Changes to a nanobody against the methyltransferase RsmD

The target is 16S rRNA (guanine(966)-N(2))-methyltransferase RsmD from unclassified Acetobacteraceae: MSLRISGGSFKNLHLNTPPGRETRPTSERARSAIFDMLRFASWGGETLFTGTVLDGFAGTGALGLEALSRGCASAYFFEKNAKALKALTMNIERCKMAEKVRLFASDILRPPIFKKSWGMPLPNLIFLDPPYGKNLIPKSLAALKKAGWLEHPDLLIVGETGEDEIFKNVLSADNLLEERRFGAAMVRFWHPNKS

The starting nanobody, numbered sequentially along its chain, is: QVQLVESGGGLVQPGRSLRLSCAASGYSSYFNISAWYRQAPGKQRELVASIFDNGITLYADSVKGRFTISRDNGKNTVYLQMNSLKPEDTAVYYCNVDLKRYWGQGTQVTVSS

Structure prediction before any mutation:
Amino acid sequence: MSLRISGGSFKNLHLNTPPGRETRPTSERARSAIFDMLRFASWGGETLFTGTVLDGFAGTGALGLEALSRGCASAYFFEKNAKALKALTMNIERCKMAEKVRLFASDILRPPIFKKSWGMPLPNLIFLDPPYGKNLIPKSLAALKKAGWLEHPDLLIVGETGEDEIFKNVLSADNLLEERRFGAAMVRFWHPNKS
Amino acid sequence: QVQLVESGGGLVQPGRSLRLSCAASGYSSYFNISAWYRQAPGKQRELVASIFDNGITLYADSVKGRFTISRDNGKNTVYLQMNSLKPEDTAVYYCNVDLKRYWGQGTQVTVSS
């Protein structure tokens, strides 16, 4: 099963995957649908793709690289697994986007404190696609907030869980923009800094 | 501006060792990712080894067990220890930091009897 960028400036570019890591059957179609929603839903728009994305559980980097392909100016990637880092590094190189990327070989649960000195802005778009069933989205959000990553006023967060996973009180229902099933995944969209 | 200067290349016999160094200047923070690439005549530039800020290293299959990448963050210097050199290791070796953002000018390694 192949994993490809589904749209934008490097559409159809094939992404390397780590050994022993399987691509979910609907990931390319689900990713395309997620990005269509980000662009065309009433709460979305093209301005989401003019800023900086954070891919918090990068794996191959499919979500962050898709965002770059579709117009985002820069990307942060977090990935701690050595096999995934190898694939991610190769994929960033193949997309010729390395100068727009900061890659942290670290656990998103222990992120560095955000620094303007890196020359890249706060993210306005964050993807959290952790391993299912480990309550990692709430933990990641708490860690990112403490480290100053969640401060963009127009921040939008996309969280992906398994269909049976129940969130603990991480985000107010008032901040939830949409919840939608894609195959075996449940995807939620939040605007956490809604005033 | 960032400048990367490679050193340590040369002509050596098969089976010998070389140690490449890459000194960085003009950079106010340490690098998240440092790497060595190489380019043989008529071939595309290829990744040899990478080292991340948390100490994780990656190697091309062709050099595993023979090459070791390391870093001295206090001196902003990246090293490549190359043991058991083979003629197929002959190439210009380039230092790279931050995923192709900054490159050195390269140092020639020639492995020939």

Every structure and binding effect described here is computed rather than measured.

1. L58K/R101F. In the starting design, our first template, CDR2 Leu58 lies against target Lys86, while CDR3 Arg101 hydrogen-bonds to the backbone of target Glu99 and Val101, near the positive charge of target Arg102. Here's what L58K/R101F does to this binder: it sharply lowers predicted affinity. The mutant cannot be placed reliably on the target. Phenylalanine cannot make arginine's hydrogen bonds and lysine gives up a branched hydrophobic surface, so either change could be responsible. The template stays.

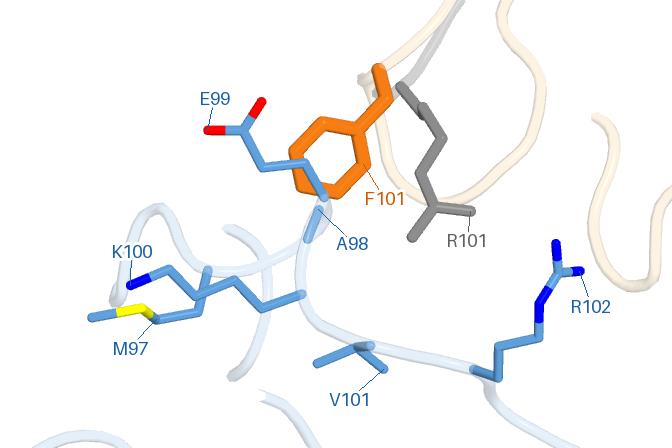
R101F, laid onto the template's pose near target Glu99, Val101 and Arg102, with the old side chain gray, the new one orange and target residues blue. Each close-up shows one of several predicted models, with close polar atoms joined by dashes; only those that persist from model to model count as bonds in the text.

2. L58I/L99P. Binder Leu58 touches target Lys86, and Leu99 in CDR3 sits on a hydrophobic patch of target Ile92, Ala98 and Val101. Introducing L58I/L99P is predicted to raise binding, and this mutant becomes the template. Ile58 adds Thr89 on the same target helix, while Pro99 leaves the patch and only grazes target Arg102 and Trp118. Framework Leu47 now meets target Glu93, though binder Arg101 loses its bond to the target's Glu99 backbone. Isoleucine may fit the helix better, or proline may usefully stiffen CDR3; the two cannot be separated.

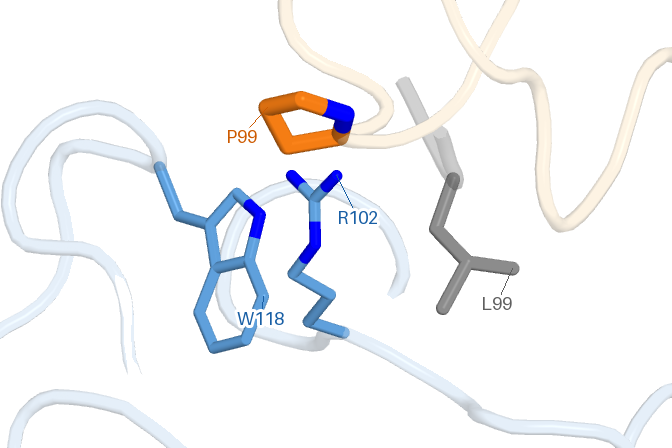
L99P beside target Arg102 and Trp118, with the old binder laid onto the new pose.

3. I33L/F52W. CDR1 Ile33 touches target Leu103, and CDR2 Phe52 rests on target Leu85, Leu103 and Ala105, where helix and strand meet. I33L/F52W against the template: much weaker in the prediction. No dependable bound structure emerges. The indole may be too large for a site that suits a phenyl ring, although the change at 33 could contribute too.

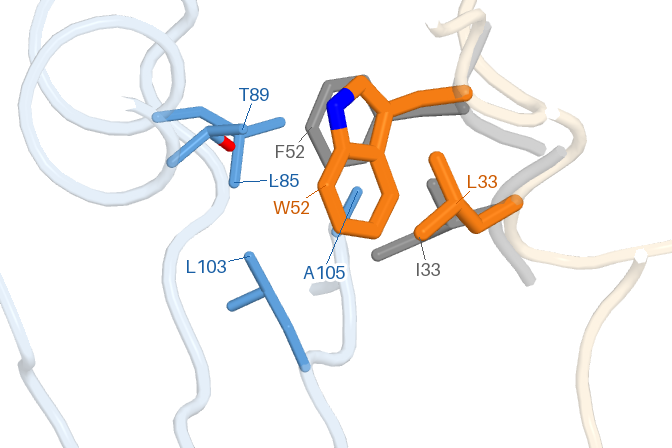
F52W and I33L with target Leu85, Thr89, Leu103 and Ala105.

4. I56L/I58M. These CDR2 isoleucines lie along the target helix, Ile56 at its Ala82 and Ile58 at its Lys86 and Thr89. Versus the template, I56L/I58M is predicted to bind far worse, and its placement is uncertain. Both changes keep the hydrophobic character but remove β-branching, which suggests that shape or stiffness matters at one or both positions.

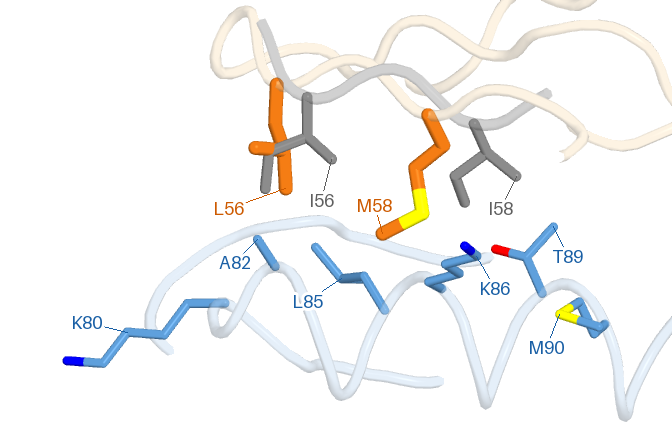
I58M and I56L with target Ala82, Leu85, Lys86 and Thr89.

5. I58A/P99I. Binder Ile58 covers target Lys86 and Thr89, whereas Pro99 makes only glancing contact with target Arg102 and Trp118. Here's what I58A/P99I does: computed affinity drops steeply. Ala58 has no lasting contact, and Ile99 settles on target Ile92, Ala98 and Leu103. Binder Asn32 and Lys100 gain contacts, but framework Tyr37 and Leu47 no longer pack against target Glu93. Filling the hydrophobic patch apparently does not make up for the lost helix contacts or the lost proline.

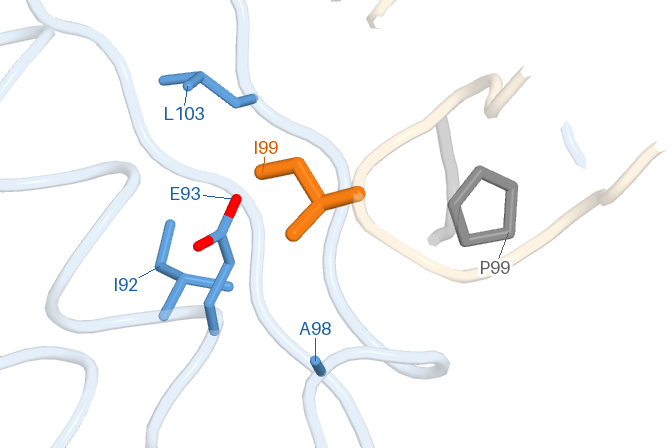
P99I among target Ile92, Glu93, Ala98 and Leu103, with the old binder laid onto the new pose.

6. I33F/I58E. Binder Ile33 meets target Leu103, and Ile58 leans on target Lys86 and Thr89. Introducing I33F/I58E is expected to lower binding greatly, and the model finds no convincing complex. One might picture glutamate pairing with that lysine, but the mutant carrying it fares as poorly as the one with lysine at 58. That points to a need for nonpolar packing there, though the ring at 33 may also interfere.

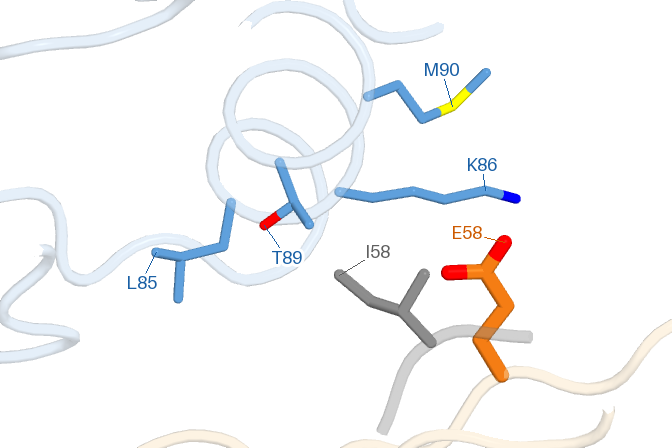
I58E with target Leu85, Lys86, Thr89 and Met90.

7. I33R/K100R. Binder Ile33 rests against target Leu103, while Lys100 in CDR3 has no persistent partner. I33R/K100R against the template: much stronger by prediction, so it becomes the new template. Arg33 only brushes target Glu93 and Leu103, but Arg100 lies against target Ser117 and Trp118. Nearby, binder Pro99 gains target Phe104 and binder Arg101 gains packing with target Arg102. A flat guanidinium group suits an aromatic neighbour and may help seat CDR3, though Arg33, near an acidic side chain, could share the credit.

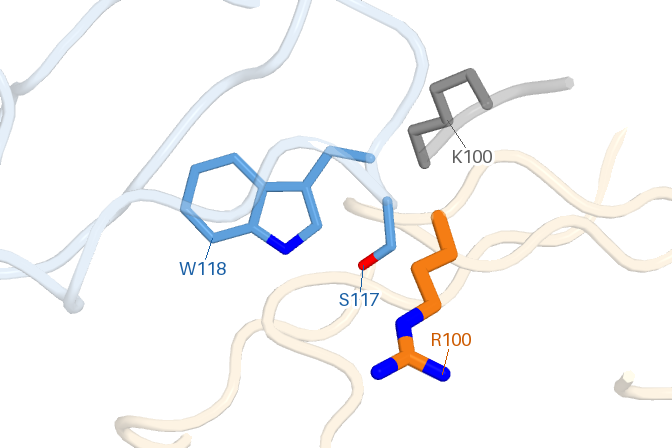
K100R beside target Ser117 and Trp118, with the old binder laid onto the new pose.

8. F52N/I56Y. Binder Phe52 covers target Leu85, Leu103 and Ala105, and Ile56 now touches target Ala82 and Leu85. Versus the template, F52N/I56Y binds far worse in the calculation, with no trustworthy arrangement on the target. Asparagine is probably too small and polar for that hydrophobic surface, and tyrosine may be awkwardly large beside the helix.

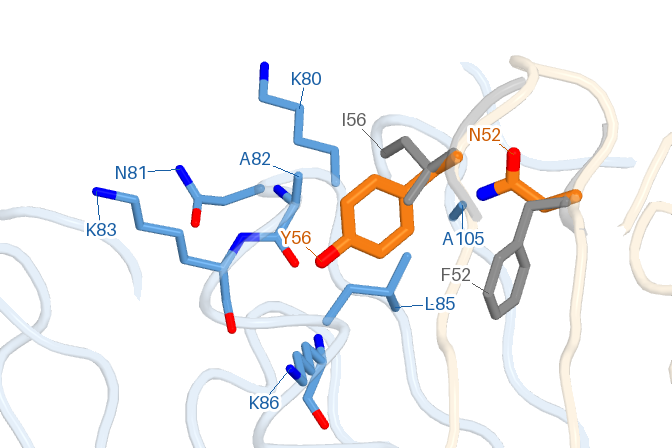
I56Y and F52N, laid onto the template's pose near target Ala82, Leu85, Lys86 and Ala105.

9. F52E/P99F. Binder Phe52 spans target Leu85, Leu103 and Ala105. Pro99 hydrogen-bonds through its backbone to target Arg102 and lies against target Phe104 and Trp118. Here's what F52E/P99F does: it cuts predicted affinity severely. The nanobody repositions, and Glu52 keeps only target Ala105. Phe99 moves among target Thr89, Ile92, Glu93, Val101 and Leu103, with a main-chain bond to target Glu99. Binder Arg33 and Asp98 gain salt bridges, but Asn32 loses its hold on the target strand. The new contacts seem a poor trade for those of the phenyl ring at 52 and the proline.

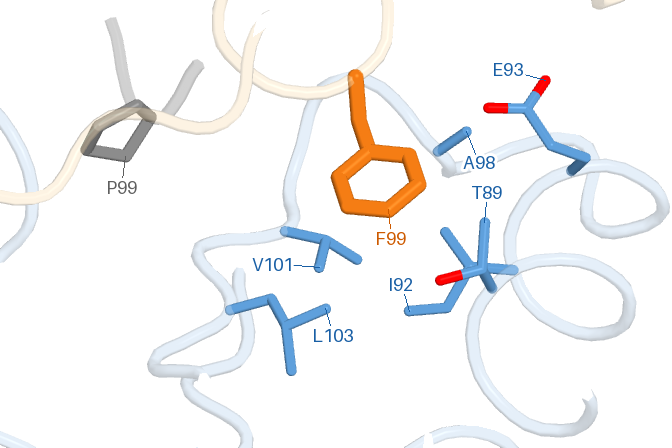
P99F among target Thr89, Ile92, Glu93, Val101 and Leu103, with the old binder laid onto the new pose.

10. Y30T/N32I. In CDR1, Tyr30 has no regular partner, while Asn32 hydrogen-bonds to the backbone of target Leu103 and touches target Phe104. Introducing Y30T/N32I should leave predicted binding about the same, and the template is kept. Thr30 is likewise unengaged, Ile32 retains Phe104 without the hydrogen bond, and binder Trp103 picks up target Glu99. Hydrophobic contact with the phenyl ring may offset the lost bond.

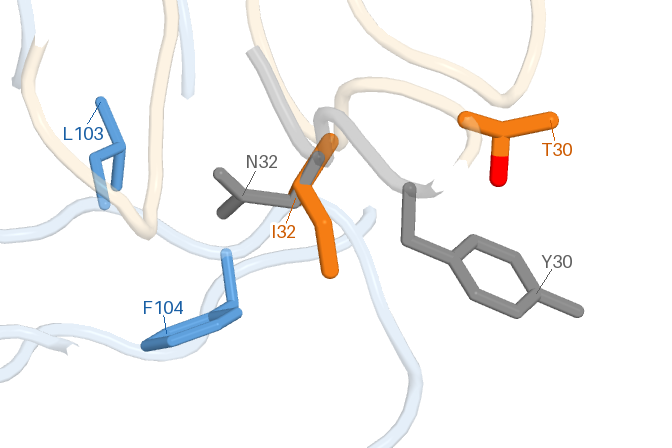
N32I and Y30T with target Leu103 and Phe104.

11. I56W/R101D. Binder Ile56 touches target Ala82 and Leu85. Binder Arg101 bonds to the backbone of target Ala98 and Val101, forms a salt bridge with target Glu99 and lies against target Arg102. I56W/R101D against the template: far weaker as modelled. Trp56 spreads further, onto target Lys80 and Asn81, but Asp101 loses the arginine's bonds and faces the negative charge of target Glu99. Binder Asp98, Pro99 and Arg100 all shed contacts too. The charge reversal probably unseats CDR3, though a cost from tryptophan cannot be excluded.

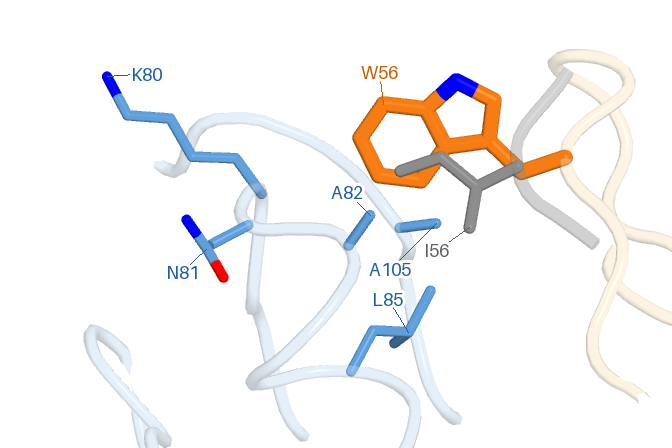
I56W with target Lys80, Asn81, Ala82 and Leu85.

12. S29D/N32I. CDR1 Ser29 makes no consistent contact, and Asn32 holds the target strand at Leu103 and Phe104. Versus the template, S29D/N32I is predicted to bind about equally well, so the template stands. Asp29 forms a salt bridge with target Lys115, and Ile32 touches target Phe104 and Pro112. An ion pair at the rim of an interface often yields little because water competes for both charges, which may be the case here.

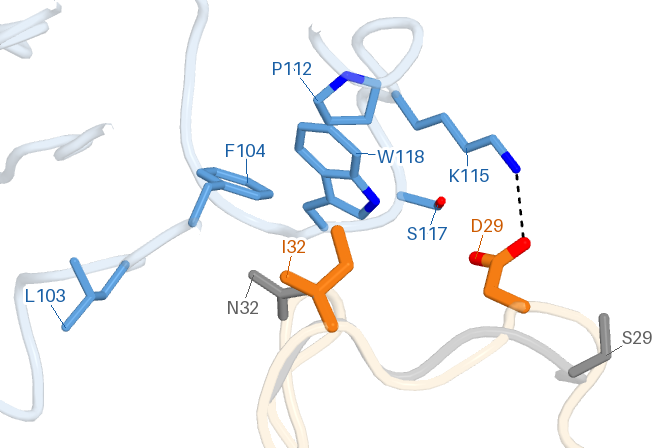
N32I and S29D with target Phe104, Pro112 and Lys115.

13. S28T/N32I. CDR1 Ser28 is not engaged with the target, and Asn32 again starts on target Leu103 and Phe104. Here's what S28T/N32I does: it leaves computed affinity essentially unchanged, and is not carried forward. Thr28 stays free, Ile32 keeps Phe104, and binder Asp98 gains a salt bridge with target Arg102. With N32I tolerated beside three different changes, the asparagine's hydrogen bond looks dispensable.

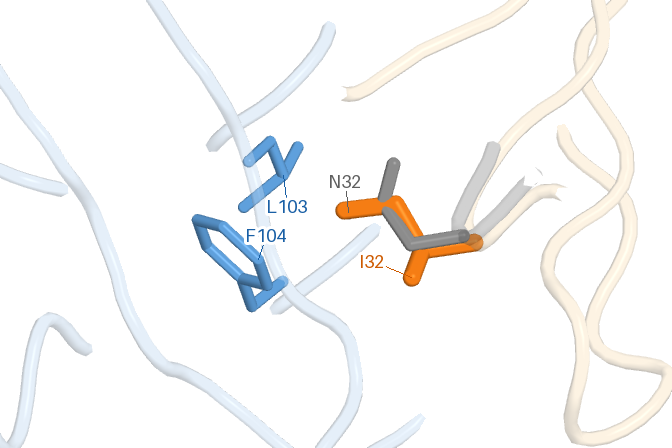
N32I with target Leu103 and Phe104.

14. R33I/D98N. Binder Arg33 lightly contacts target Glu93 and Leu103, and CDR3 Asp98 lies against target Arg102. Introducing R33I/D98N is predicted to lower binding substantially. The nanobody sits differently, with Ile33 back on target Leu103 and Asn98 hydrogen-bonded to target Arg102 and the Leu103 backbone. Binder Arg100 and Arg101 find new partners, but Pro99 loses target Arg102, Phe104 and Trp118. Both changes remove a charge near an opposite one on the target, so either may have helped hold CDR3 in register.

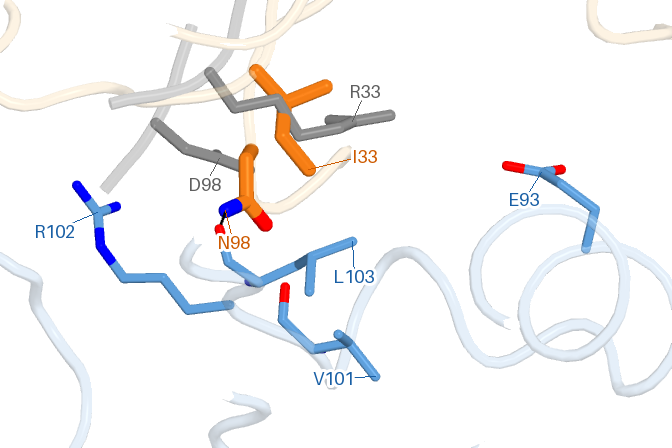
D98N and R33I with target Glu93, Val101, Arg102 and Leu103.

15. Y30D/P99L. Binder Tyr30 has no stable contact, whereas Pro99 engages target Arg102, Phe104 and Trp118. Y30D/P99L against the template: predicted to be much weaker. The binding geometry moves, with Leu99 returning to target Ala98 and Val101, and Asp30 reaching target Arg102, Ser117 and Trp118. Despite gains elsewhere, binder Leu47 and Ile58 lose target Glu93 and Thr89, respectively. Leucine, isoleucine and phenylalanine at 99 all go to the same hydrophobic region, so proline may help by keeping CDR3 out of it, though none is tested alone.

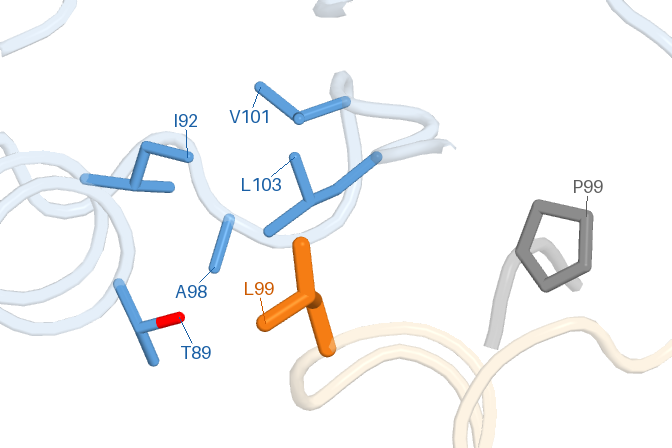
P99L near target Ile92, Ala98 and Val101, with the old binder laid onto the new pose.

16. I58P/D98F. Binder Ile58 lies across target Leu85, Lys86 and Thr89, and Asp98 adjoins target Arg102. Versus the template, I58P/D98F is expected to bind far worse, and no well-defined complex forms in the model. Proline may distort CDR2 as well as shrinking its contact with the helix, while phenylalanine replaces an acid suited to the target arginine with a bulky ring.

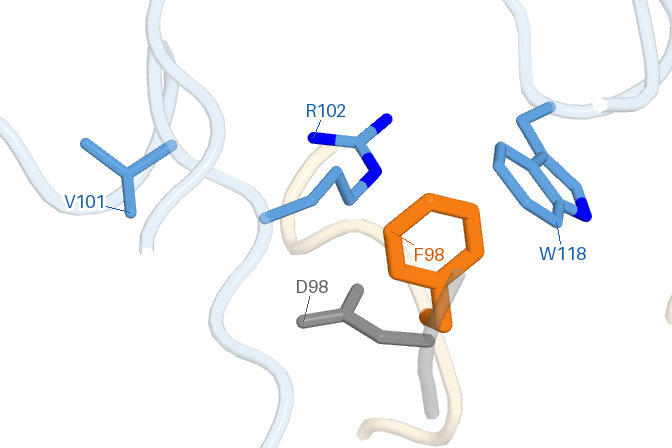
D98F, laid onto the template's pose near target Val101, Arg102 and Trp118.

17. F52Y/N54F. In CDR2, Phe52 sits on target Leu85, Leu103 and Ala105, and Asn54 hydrogen-bonds to the backbone of that alanine. Here's what F52Y/N54F does: it greatly lowers predicted affinity. The nanobody slides, so that Phe54 takes over the hydrophobic site and Tyr52 moves toward target Thr89, hydrogen-bonding to target Glu93. Binder Arg33 also pairs with Glu93, while framework Tyr37 loses it and Asn32 leaves target Phe104. The new ring may compete for the site of Phe52, pulling the other contacts out of place.

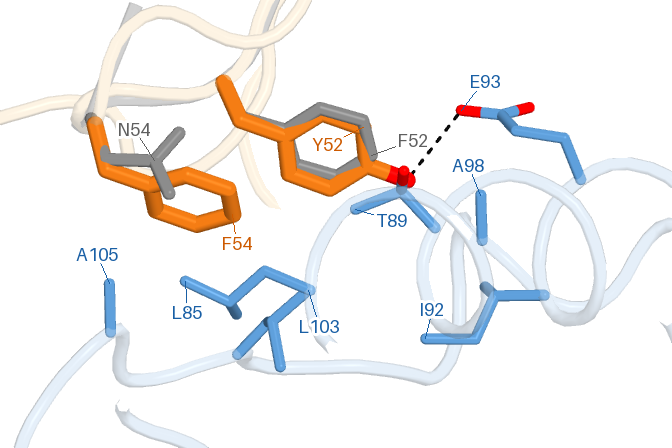
F52Y and N54F with target Leu85, Thr89, Glu93, Leu103 and Ala105, with the old binder laid onto the new pose.

18. F52I/Y59L. Binder Phe52 covers target Leu85, Leu103 and Ala105, while CDR2 Tyr59 just skims target Lys86 and Met90. Introducing F52I/Y59L is predicted to weaken binding drastically, leaving the nanobody's position unresolved. Isoleucine is hydrophobic but probably cannot span the site as a flat ring does. Losing Tyr59 may add to the cost.

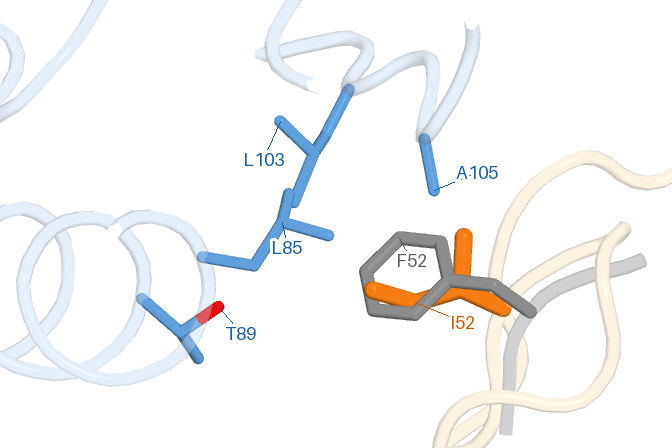
F52I with target Leu85, Thr89, Leu103 and Ala105.

The best design is mutant 7, which carries I33R/L58I/L99P/K100R relative to the start. It is predicted to bind far better than the starting nanobody, with a confidently modelled interface: QVQLVESGGGLVQPGRSLRLSCAASGYSSYFNRSAWYRQAPGKQRELVASIFDNGITIYADSVKGRFTISRDNGKNTVYLQMNSLKPEDTAVYYCNVDPRRYWGQGTQVTVSS

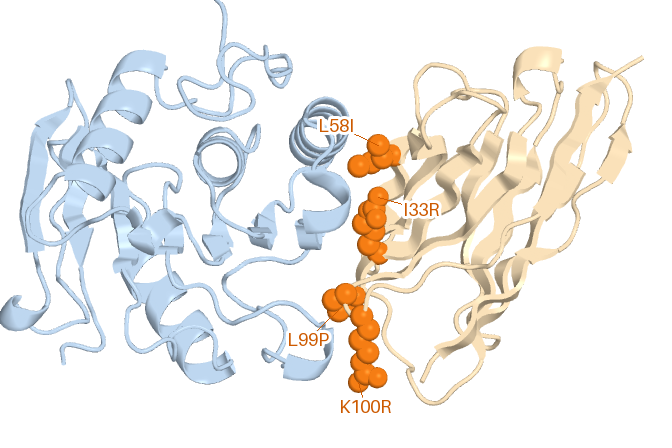
The whole final complex, with the target pale blue, the binder pale orange and side chains that differ from the start as orange spheres.

Because changes always come in pairs, the preferences at single positions are inferences. The predictions favor a CDR2 closely fitted to the target's helix and neighbouring strand. That means Phe52 on target Leu85, Leu103 and Ala105, a small polar Asn54 bonded to the target backbone, and branched hydrophobic side chains at 56 and 58, with isoleucine at both in the best design. Framework Tyr37 and Leu47 hold target Glu93, and Gln44 bonds to target Lys96.

In CDR3, the predictions favor acidic Asp98 beside target Arg102, Pro99 against target Phe104 and Trp118, Arg100 on target Ser117 and Trp118, and Arg101 to pair with target Glu99 and the nearby backbone. In CDR1, Arg33 is worth keeping despite its light contact, position 32 accepts asparagine or isoleucine, and the changes tolerated at 28 to 30 bring no net gain.

The predictions disfavor replacing Phe52, even with another aromatic, putting large rings at 54 or 56, making 58 charged or small, and removing the charges at 98 or 101. They also disfavor a large hydrophobic residue at 99 aimed at the target's Ile92 patch. Extra contacts are no guide in themselves, since every mutant that gains them by repositioning the nanobody is predicted to bind far worse.